# Side-chain replacements in a nanobody against a cold-shock protein

Target, a cold-shock protein from Bacteroidota: MNKGVVKFFKEDKGYGFITNADTGQDIFFHVSDTKDQLFQNDEVTYEETRGKKGMQAINVKLDR

Starting nanobody: QVQLVESGGGLVQAGGSLRLSCAASGFTISGKMAGWYRQAPGKEREFVAAILEDDTDRYYADSVKGRFTISRDNAKNTVYLQMNSLKPEDTAVYYCAVYDLSDDNDGDYDAYWGQGTQVTVSS

A model of the two together, with the target as the first chain:
């Protein structure tokens, strides 16, 4: 389980990036992989997946 | 045939500058998010910079902020990465990516990647 902060989220386009809280690295996410309504600077948990599209965050939800 | 081709890599001394280009063919980059990633030997590919669909929103990894600038020329169908104040830790293969996040993807998007260009920064 990873923790991060939403760097930005373009809701009208359906994507954003999360900055990992431990490594400082940024990872792409698509809105279809989110479980909560997200805004810039929200603290989140997420999982990483690797595929032909590269690394992306899935199961993105608010860290409550 | 969809293709992204990076160029402009090379050997440069620390403190120097390089400008990378990523020319797209077979599709247009206008209205799509484009980005640069890099991969050093033995490490995971990491995000460097993104320019969003409207060409005004730009985002950078913390490690390159203030030194690198992403831009694009939609008329030339080309994305750029200006790299200044280069450090040995910037040594990597740099990859261009373009994301097709159109409504026609039905929540399933495509990402297109180039083959990469080597940047080597010597002290």
């Amino acid at each position: 389980m990873n923790k991060g902060v939403v760097k930005f989220f373009k809701e009208d386009k359906g994507y954003g990036f999360i900055t990992n809280a431990d490594t400082g690295q940024d990872i792409f996410f698509h809105v279809s992989d989110t479980k909560d309504q997200l805004f810039q600077n929200d603290e989140v948990t997420y999982e990483e997946t690797r595929g032909k599209k590269g690394m992306q965050a899935i199961n993105v939800k608010l860290d409550r | 045939q969809v293709q992204l081709v990076e160029s402009g890599g090379g050997l440069v001394q620390a403190g120097g500058s390089l400008r990378l280009s990523c020319a797209a063919s077979g599709f247009t980059i206008s209205g799509k998010m484009a980005g640069w990633y890099r991969q050093a030997p033995g490490k995971e590919r990491e995000f460097v910079a993104a320019i969003l669909e409207d060409d005004t929103d730009r985002y950078y990894a913390d490690s390159v902020k203030g030194r690198f600038t992403i831009s694009r020329d939609n008329a030339k169908n080309t994305v750029y990465l200006q790299m200044n104040s280069l450090k040995p830790e910037d040594t990597a293969v740099y990859y261009c990516a373009v994301y097709d996040l159109s409504d026609d993807n039905d929540g399933d998007y495509d990402a297109y990647w180039g083959q990469g260009t080597q940047v080597t920064v010597s002290s």

The site lies mainly on the target's strands, where F8, Y15, F17, F28 and H30 form an aromatic surface bordered by K7, K10 and the loop residue K53. The nanobody, numbered sequentially, meets it with all three CDRs and part of its framework. All structures and binding outcomes here are computed, and none has been measured. Each variant is built on and compared with the current lead, initially the starting nanobody.

## Y59W

Binder Y59, in CDR2, packs against target F8. With tryptophan there, the modelled interaction gets weaker. The larger ring keeps F8 and also reaches target K7, so the contacts alone do not explain the loss.

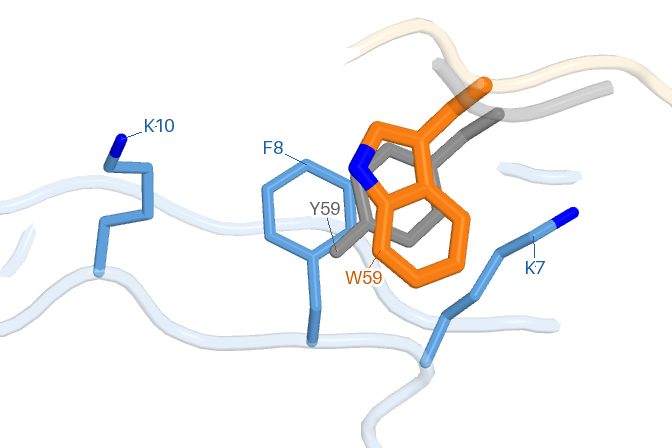
Y59W beside target K7, F8 and K10, with the old side chain gray, the new one orange and target residues blue. Dashes in these pictures mark polar contacts in a single prediction; the text goes by what most predictions agree on, which may be fewer bonds.

## L52K and Y59W

Binder L52, in CDR2, rests against target F8, K10 and Y15, while Y59 shares F8. The paired replacements are predicted to destabilize the complex severely. No reliable binding arrangement emerges. Since Y59W alone costs less, the lysine probably adds to the damage by placing positive charge among aromatic rings and near target K10.

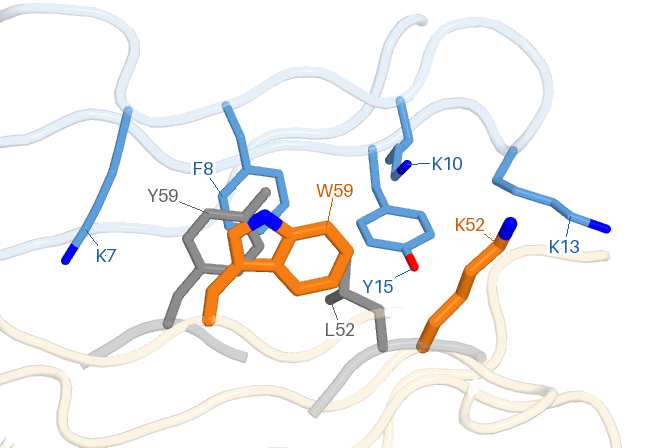
L52K and Y59W with target K7, F8, K10, K13 and Y15.

## L101W

In CDR3, binder L101 lies against target Y15 and F28. Tryptophan weakens the modelled interaction. It touches the same residues, so its extra bulk finds no new partner and may be awkward to accommodate.

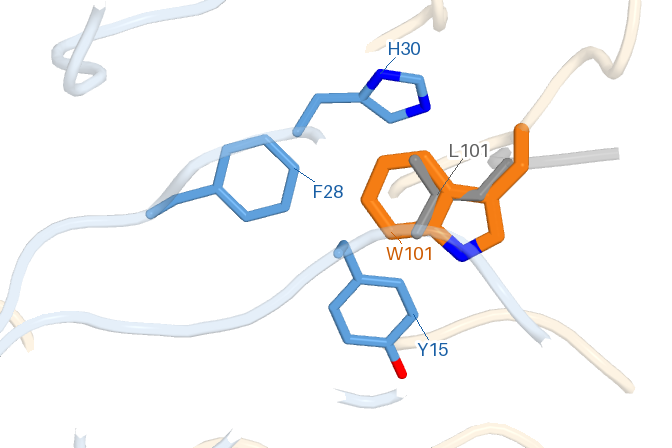
L101W with target Y15, F28 and H30.

## Y59F and Y99W

Binder Y59 contacts target F8, and Y99 in CDR3 contacts target F28. Replacing both is predicted to destabilize the complex. Phenylalanine preserves the F8 contact, but tryptophan has no consistent hold on the target. Lost packing on F28 is a plausible cause, although the missing hydroxyl at binder position 59 could also matter.

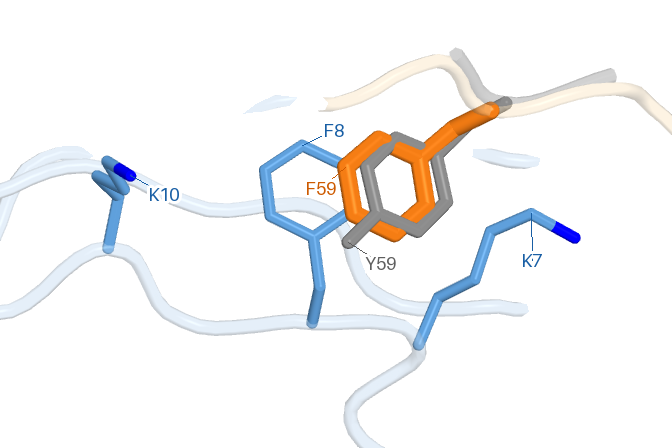
Y59F with target K7, F8 and K10.

## L101S

Serine takes the place of the binder leucine that covers target Y15 and F28. The modelled interaction becomes weaker. The serine hydrogen-bonds to the backbone of target K13, binder G107 gains a backbone hydrogen bond to target H30, and binder Y109 packs against target Q56. These gains apparently cannot repay the lost nonpolar cover over the rings.

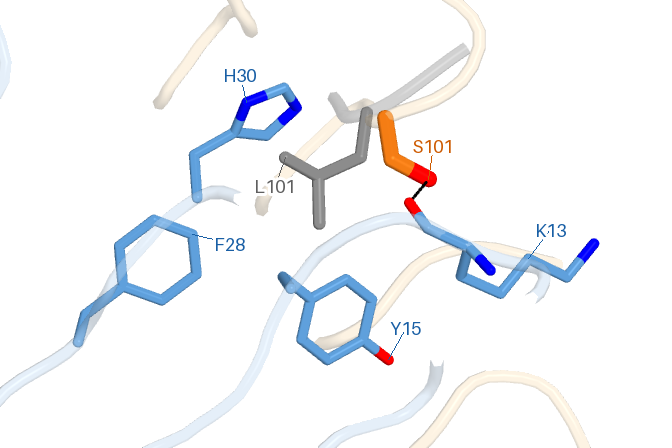
L101S with target K13, Y15, F28 and H30.

## L52R and Y59D

These replacements put charges at the CDR2 positions that touch target F8, with L52 also meeting target K10 and Y15. Predicted stability falls sharply, and the nanobody cannot be placed with confidence. Burying charged groups against an aromatic patch is probably costly, but the two effects cannot be separated.

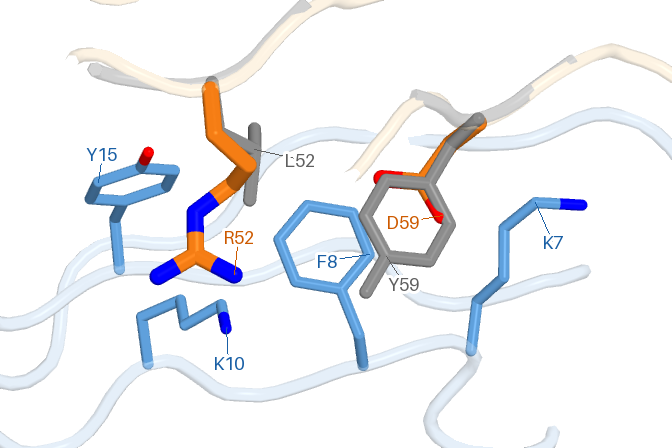
L52R and Y59D, laid onto the earlier design's pose, with target K7, F8, K10 and Y15.

## T56S and L101F

Binder T56, in CDR2, makes no lasting target contact, whereas L101 touches target Y15 and F28. The modelled interaction gets stronger, and this variant becomes the current lead. The serine stays out of contact, while the phenylalanine keeps both partners and adds target H30. Its ring may fill the space better than leucine without tryptophan's bulk, though a contribution from T56S is not excluded.

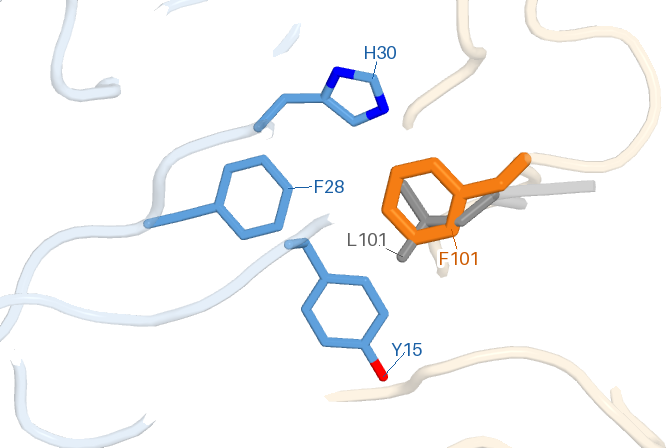
L101F with target Y15, F28 and H30.

## L52E and D104G

Binder L52 sits against target F8, K10 and Y15; D104, in CDR3, has no regular partner. Together the replacements are predicted to destabilize the complex greatly. Glutamate forms a salt bridge with K10 but leaves both rings, and glycine only grazes target H30. Binder M33 also loses target F17, and binder E53 stops packing on Y15. The salt bridge seems a poor exchange for this packing, although the glycine may share responsibility.

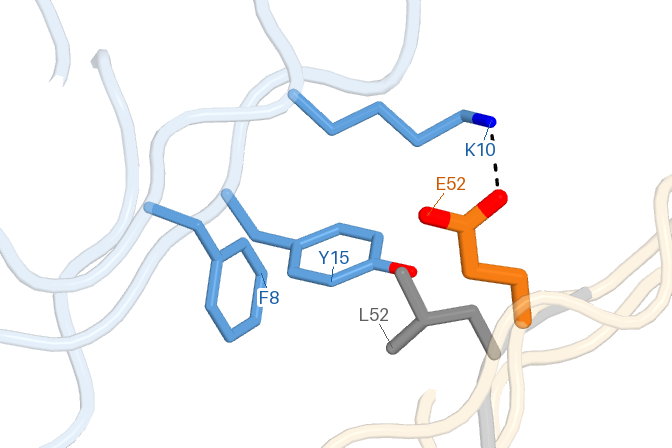
L52E with target F8, K10 and Y15.

## L52W and G107T

Here the binder leucine on target F8, K10 and Y15 changes along with CDR3 residue G107, whose backbone hydrogen-bonds to target K53. The modelled interaction is much weaker. Tryptophan retains leucine's partners, but threonine loses the hydrogen bond and merely brushes target S32. Binder A50 replaces M33 against target F17, Y59 gains target K7 and D26, and Y60 loses its backbone bond to K7. This suggests a shifted interface, which either replacement could cause.

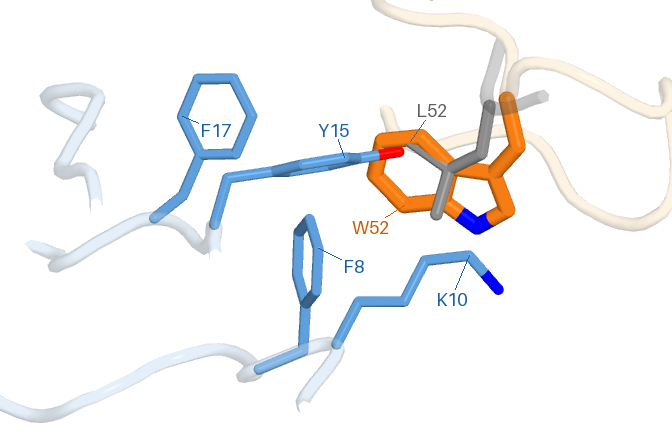
L52W with target F8, K10, Y15 and F17.

## F101W and Y109G

Binder F101 covers target Y15, F28 and H30. Y109, also in CDR3, packs against target F28, H30 and K53, with a backbone hydrogen bond to K53 and another bond to target Q56. A large predicted destabilization follows. Tryptophan keeps the packing and hydrogen-bonds to H30, but glycine is left just skimming Q56. Binder A50 gains target F17, while Y60 loses its bond to target K7. Removing the tyrosine is the likelier main cause, though tryptophan at 101 was also unfavorable earlier.

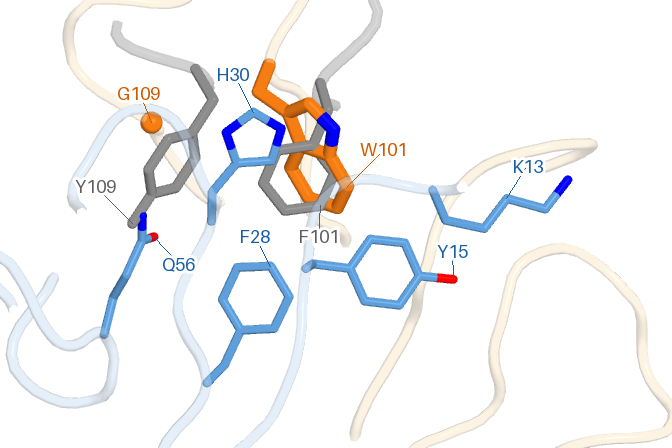
F101W and Y109G, with the old binder laid onto the new pose, beside target K13, Y15, F28, H30 and Q56.

## D104G and Y109L

Binder D104 has no steady partner, while Y109 links target F28, H30, K53 and Q56. The modelled interaction weakens markedly. Glycine remains out of contact. Leucine keeps F28 and makes a backbone hydrogen bond to Q56, but gives up H30 and K53. Binder A111 and W113 also lose their hold on K53, suggesting that the tyrosine helps organize this edge of the interface, although D104G may contribute.

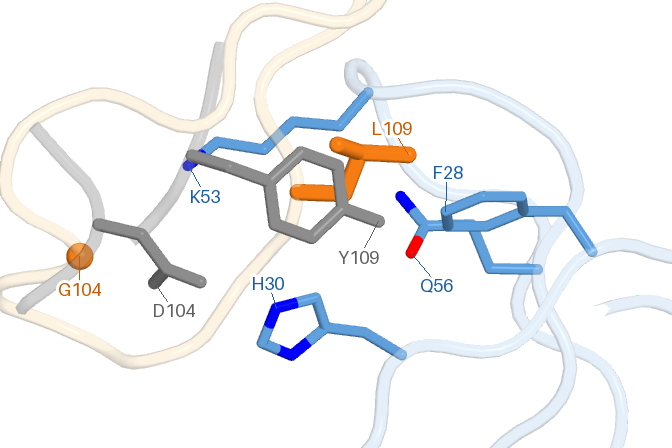
Y109L and D104G with target F28, H30, K53 and Q56.

## A34V and G107P

Binder A34, in CDR1, makes no sustained target contact, and G107 binds target K53 through its backbone. The pair is predicted to stabilize the complex and is carried into the current lead. Valine stays out of contact, while proline keeps the hydrogen bond and adds packing on target S32. Proline may hold CDR3 in a suitable shape, and valine could help indirectly; neither is tested alone.

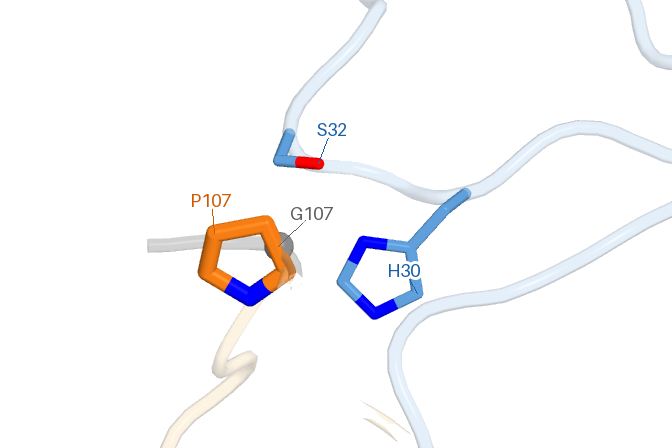
G107P with target H30 and S32.

## Y59H

In the current lead, binder Y59 touches target K7 and F8. Histidine leaves the modelled interaction essentially unchanged, and the tyrosine is kept. The smaller ring retains F8 but not K7, and binder P107 loses its hydrogen bond to target K53. A modest ring on F8 appears sufficient here.

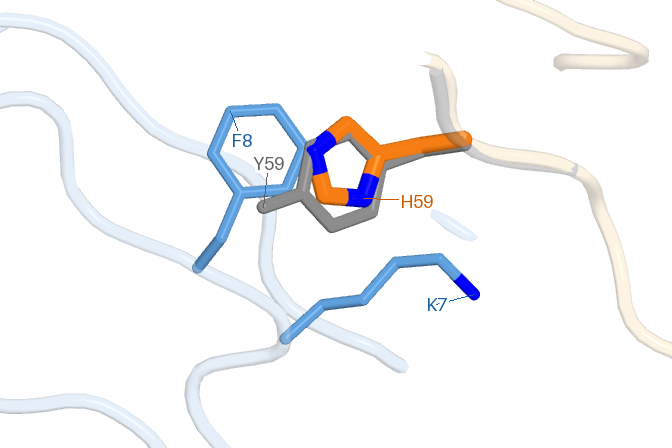
Y59H with target K7 and F8.

## A111V

Binder A111, in CDR3, packs against target K53. Valine makes the modelled interaction stronger and joins the current lead. It has the same partner, and binder Y59 now also packs on target K10. The branched side chain probably covers more of the hydrocarbon stem of K53.

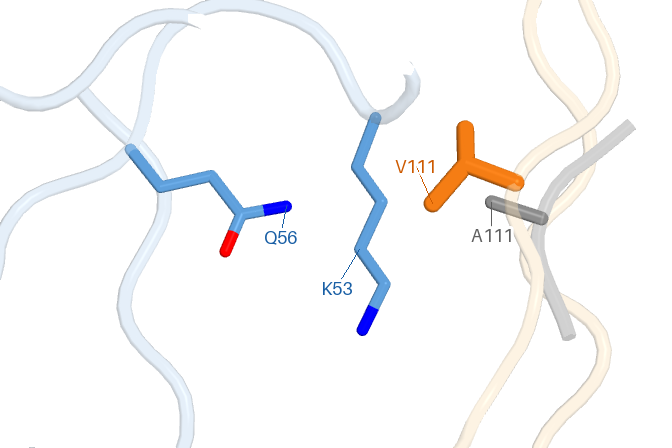
A111V with target K53 and Q56.

## M33A and D104G

Binder M33, in CDR1, spans target Y15, F17 and F28, while D104 now grazes target D12. This combination is predicted to destabilize the complex substantially. Alanine scarcely reaches Y15, and glycine only brushes target K13. Packing of binder Y59 on target K10 and of W113 on target K53 also disappears. Methionine's absence probably leaves a gap over the rings, but D104G is again a possible contributor.

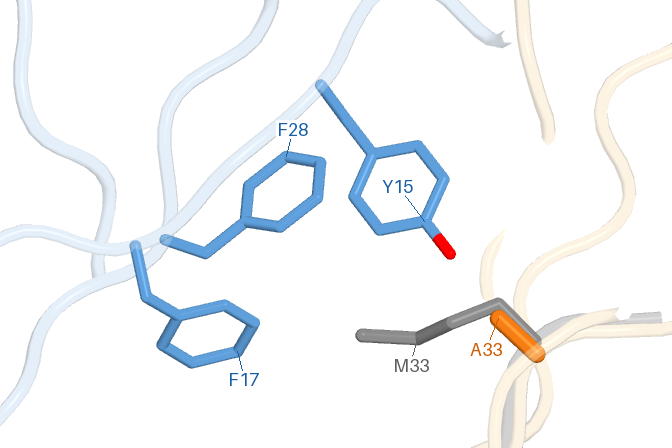
M33A with target Y15, F17 and F28.

## Y109G

This time the binder tyrosine contacting target F28, H30, K53 and Q56 is replaced alone. The modelled interaction becomes far weaker. Glycine makes only glancing contact with K53, while binder N105 loses target V31 and P107 loses target S32. Removing the ring is thus enough for a large predicted loss, and seems to loosen the surrounding loop.

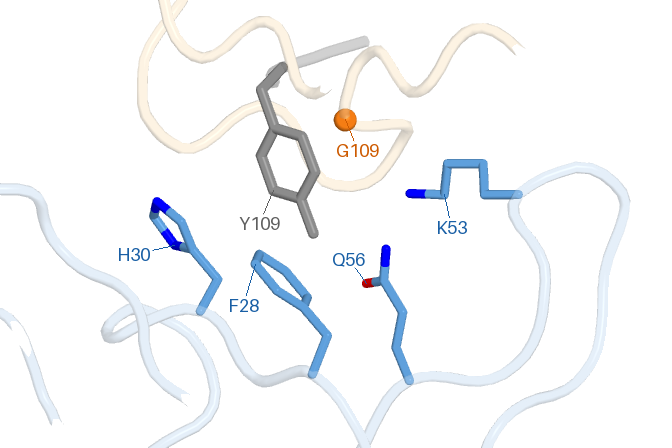
Y109G with target F28, H30, K53 and Q56.

## Y109N

Asparagine offers a smaller polar side chain where binder Y109 meets target F28, H30, K53 and Q56. The complex is predicted to be much less stable. Asparagine keeps no steady contact, binder Y59 loses target K10, and N105 loses target V31. Hydrogen-bonding capacity apparently cannot substitute for the ring's reach and packing.

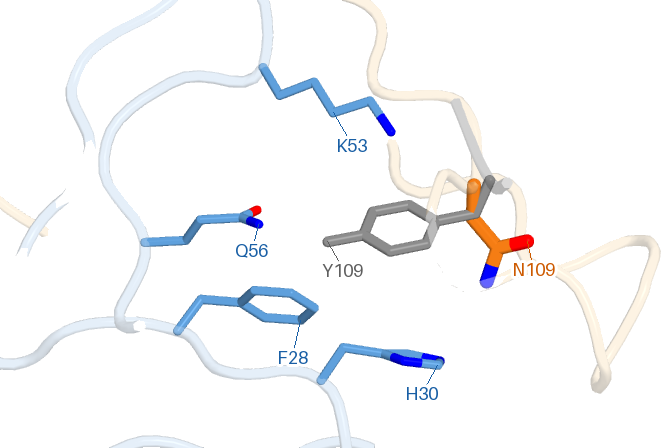
Y109N with target F28, H30, K53 and Q56.

## The final design

The best design overall carries A34V, T56S, L101F, G107P and A111V. Its modelled interaction is much stronger than the starting nanobody's, and its interface is predicted with confidence.

Final nanobody: QVQLVESGGGLVQAGGSLRLSCAASGFTISGKMVGWYRQAPGKEREFVAAILEDDSDRYYADSVKGRFTISRDNAKNTVYLQMNSLKPEDTAVYYCAVYDFSDDNDPDYDVYWGQGTQVTVSS

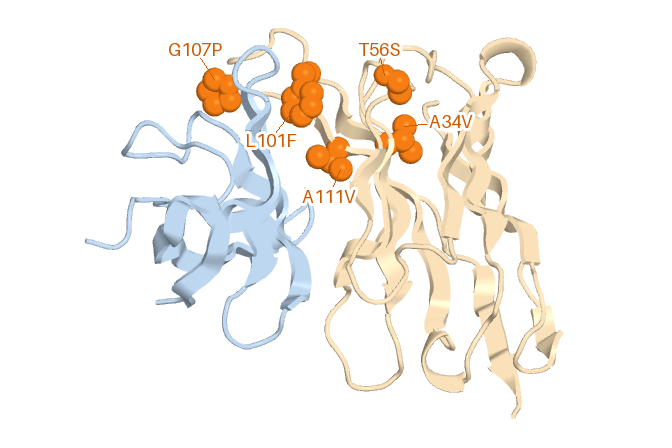
The final complex, with the target pale blue, the binder pale orange and side chains that differ from the start as orange spheres.

## What the target favors

The predictions favor well-fitted nonpolar cover over the target's aromatic surface. On the binder, this means methionine at 33 over target Y15, F17 and F28, leucine at 52 over target F8, K10 and Y15, tyrosine at 99 on target F28, and phenylalanine at 101 reaching target H30. These preferences rest partly on paired replacements. Binder position 59 accepts tyrosine or histidine against target F8.

Around target K53, the clearest predicted need is tyrosine at binder position 109, combining ring packing with hydrogen bonds. Valine at 111 helps, and proline at 107 is favored in combination with A34V. At the rim, the final model has salt bridges from binder E44, D57 and D62 to target R50, K10 and K7, respectively.

The predictions argue against charge at binder position 52, against shrinking 33, 101 or 109, and against tryptophan at 52, 59, 99 or 101. Every variant containing D104G also fares poorly, though it is never tested alone. In these models, a new hydrogen bond or salt bridge does not make up for lost packing on the target's rings.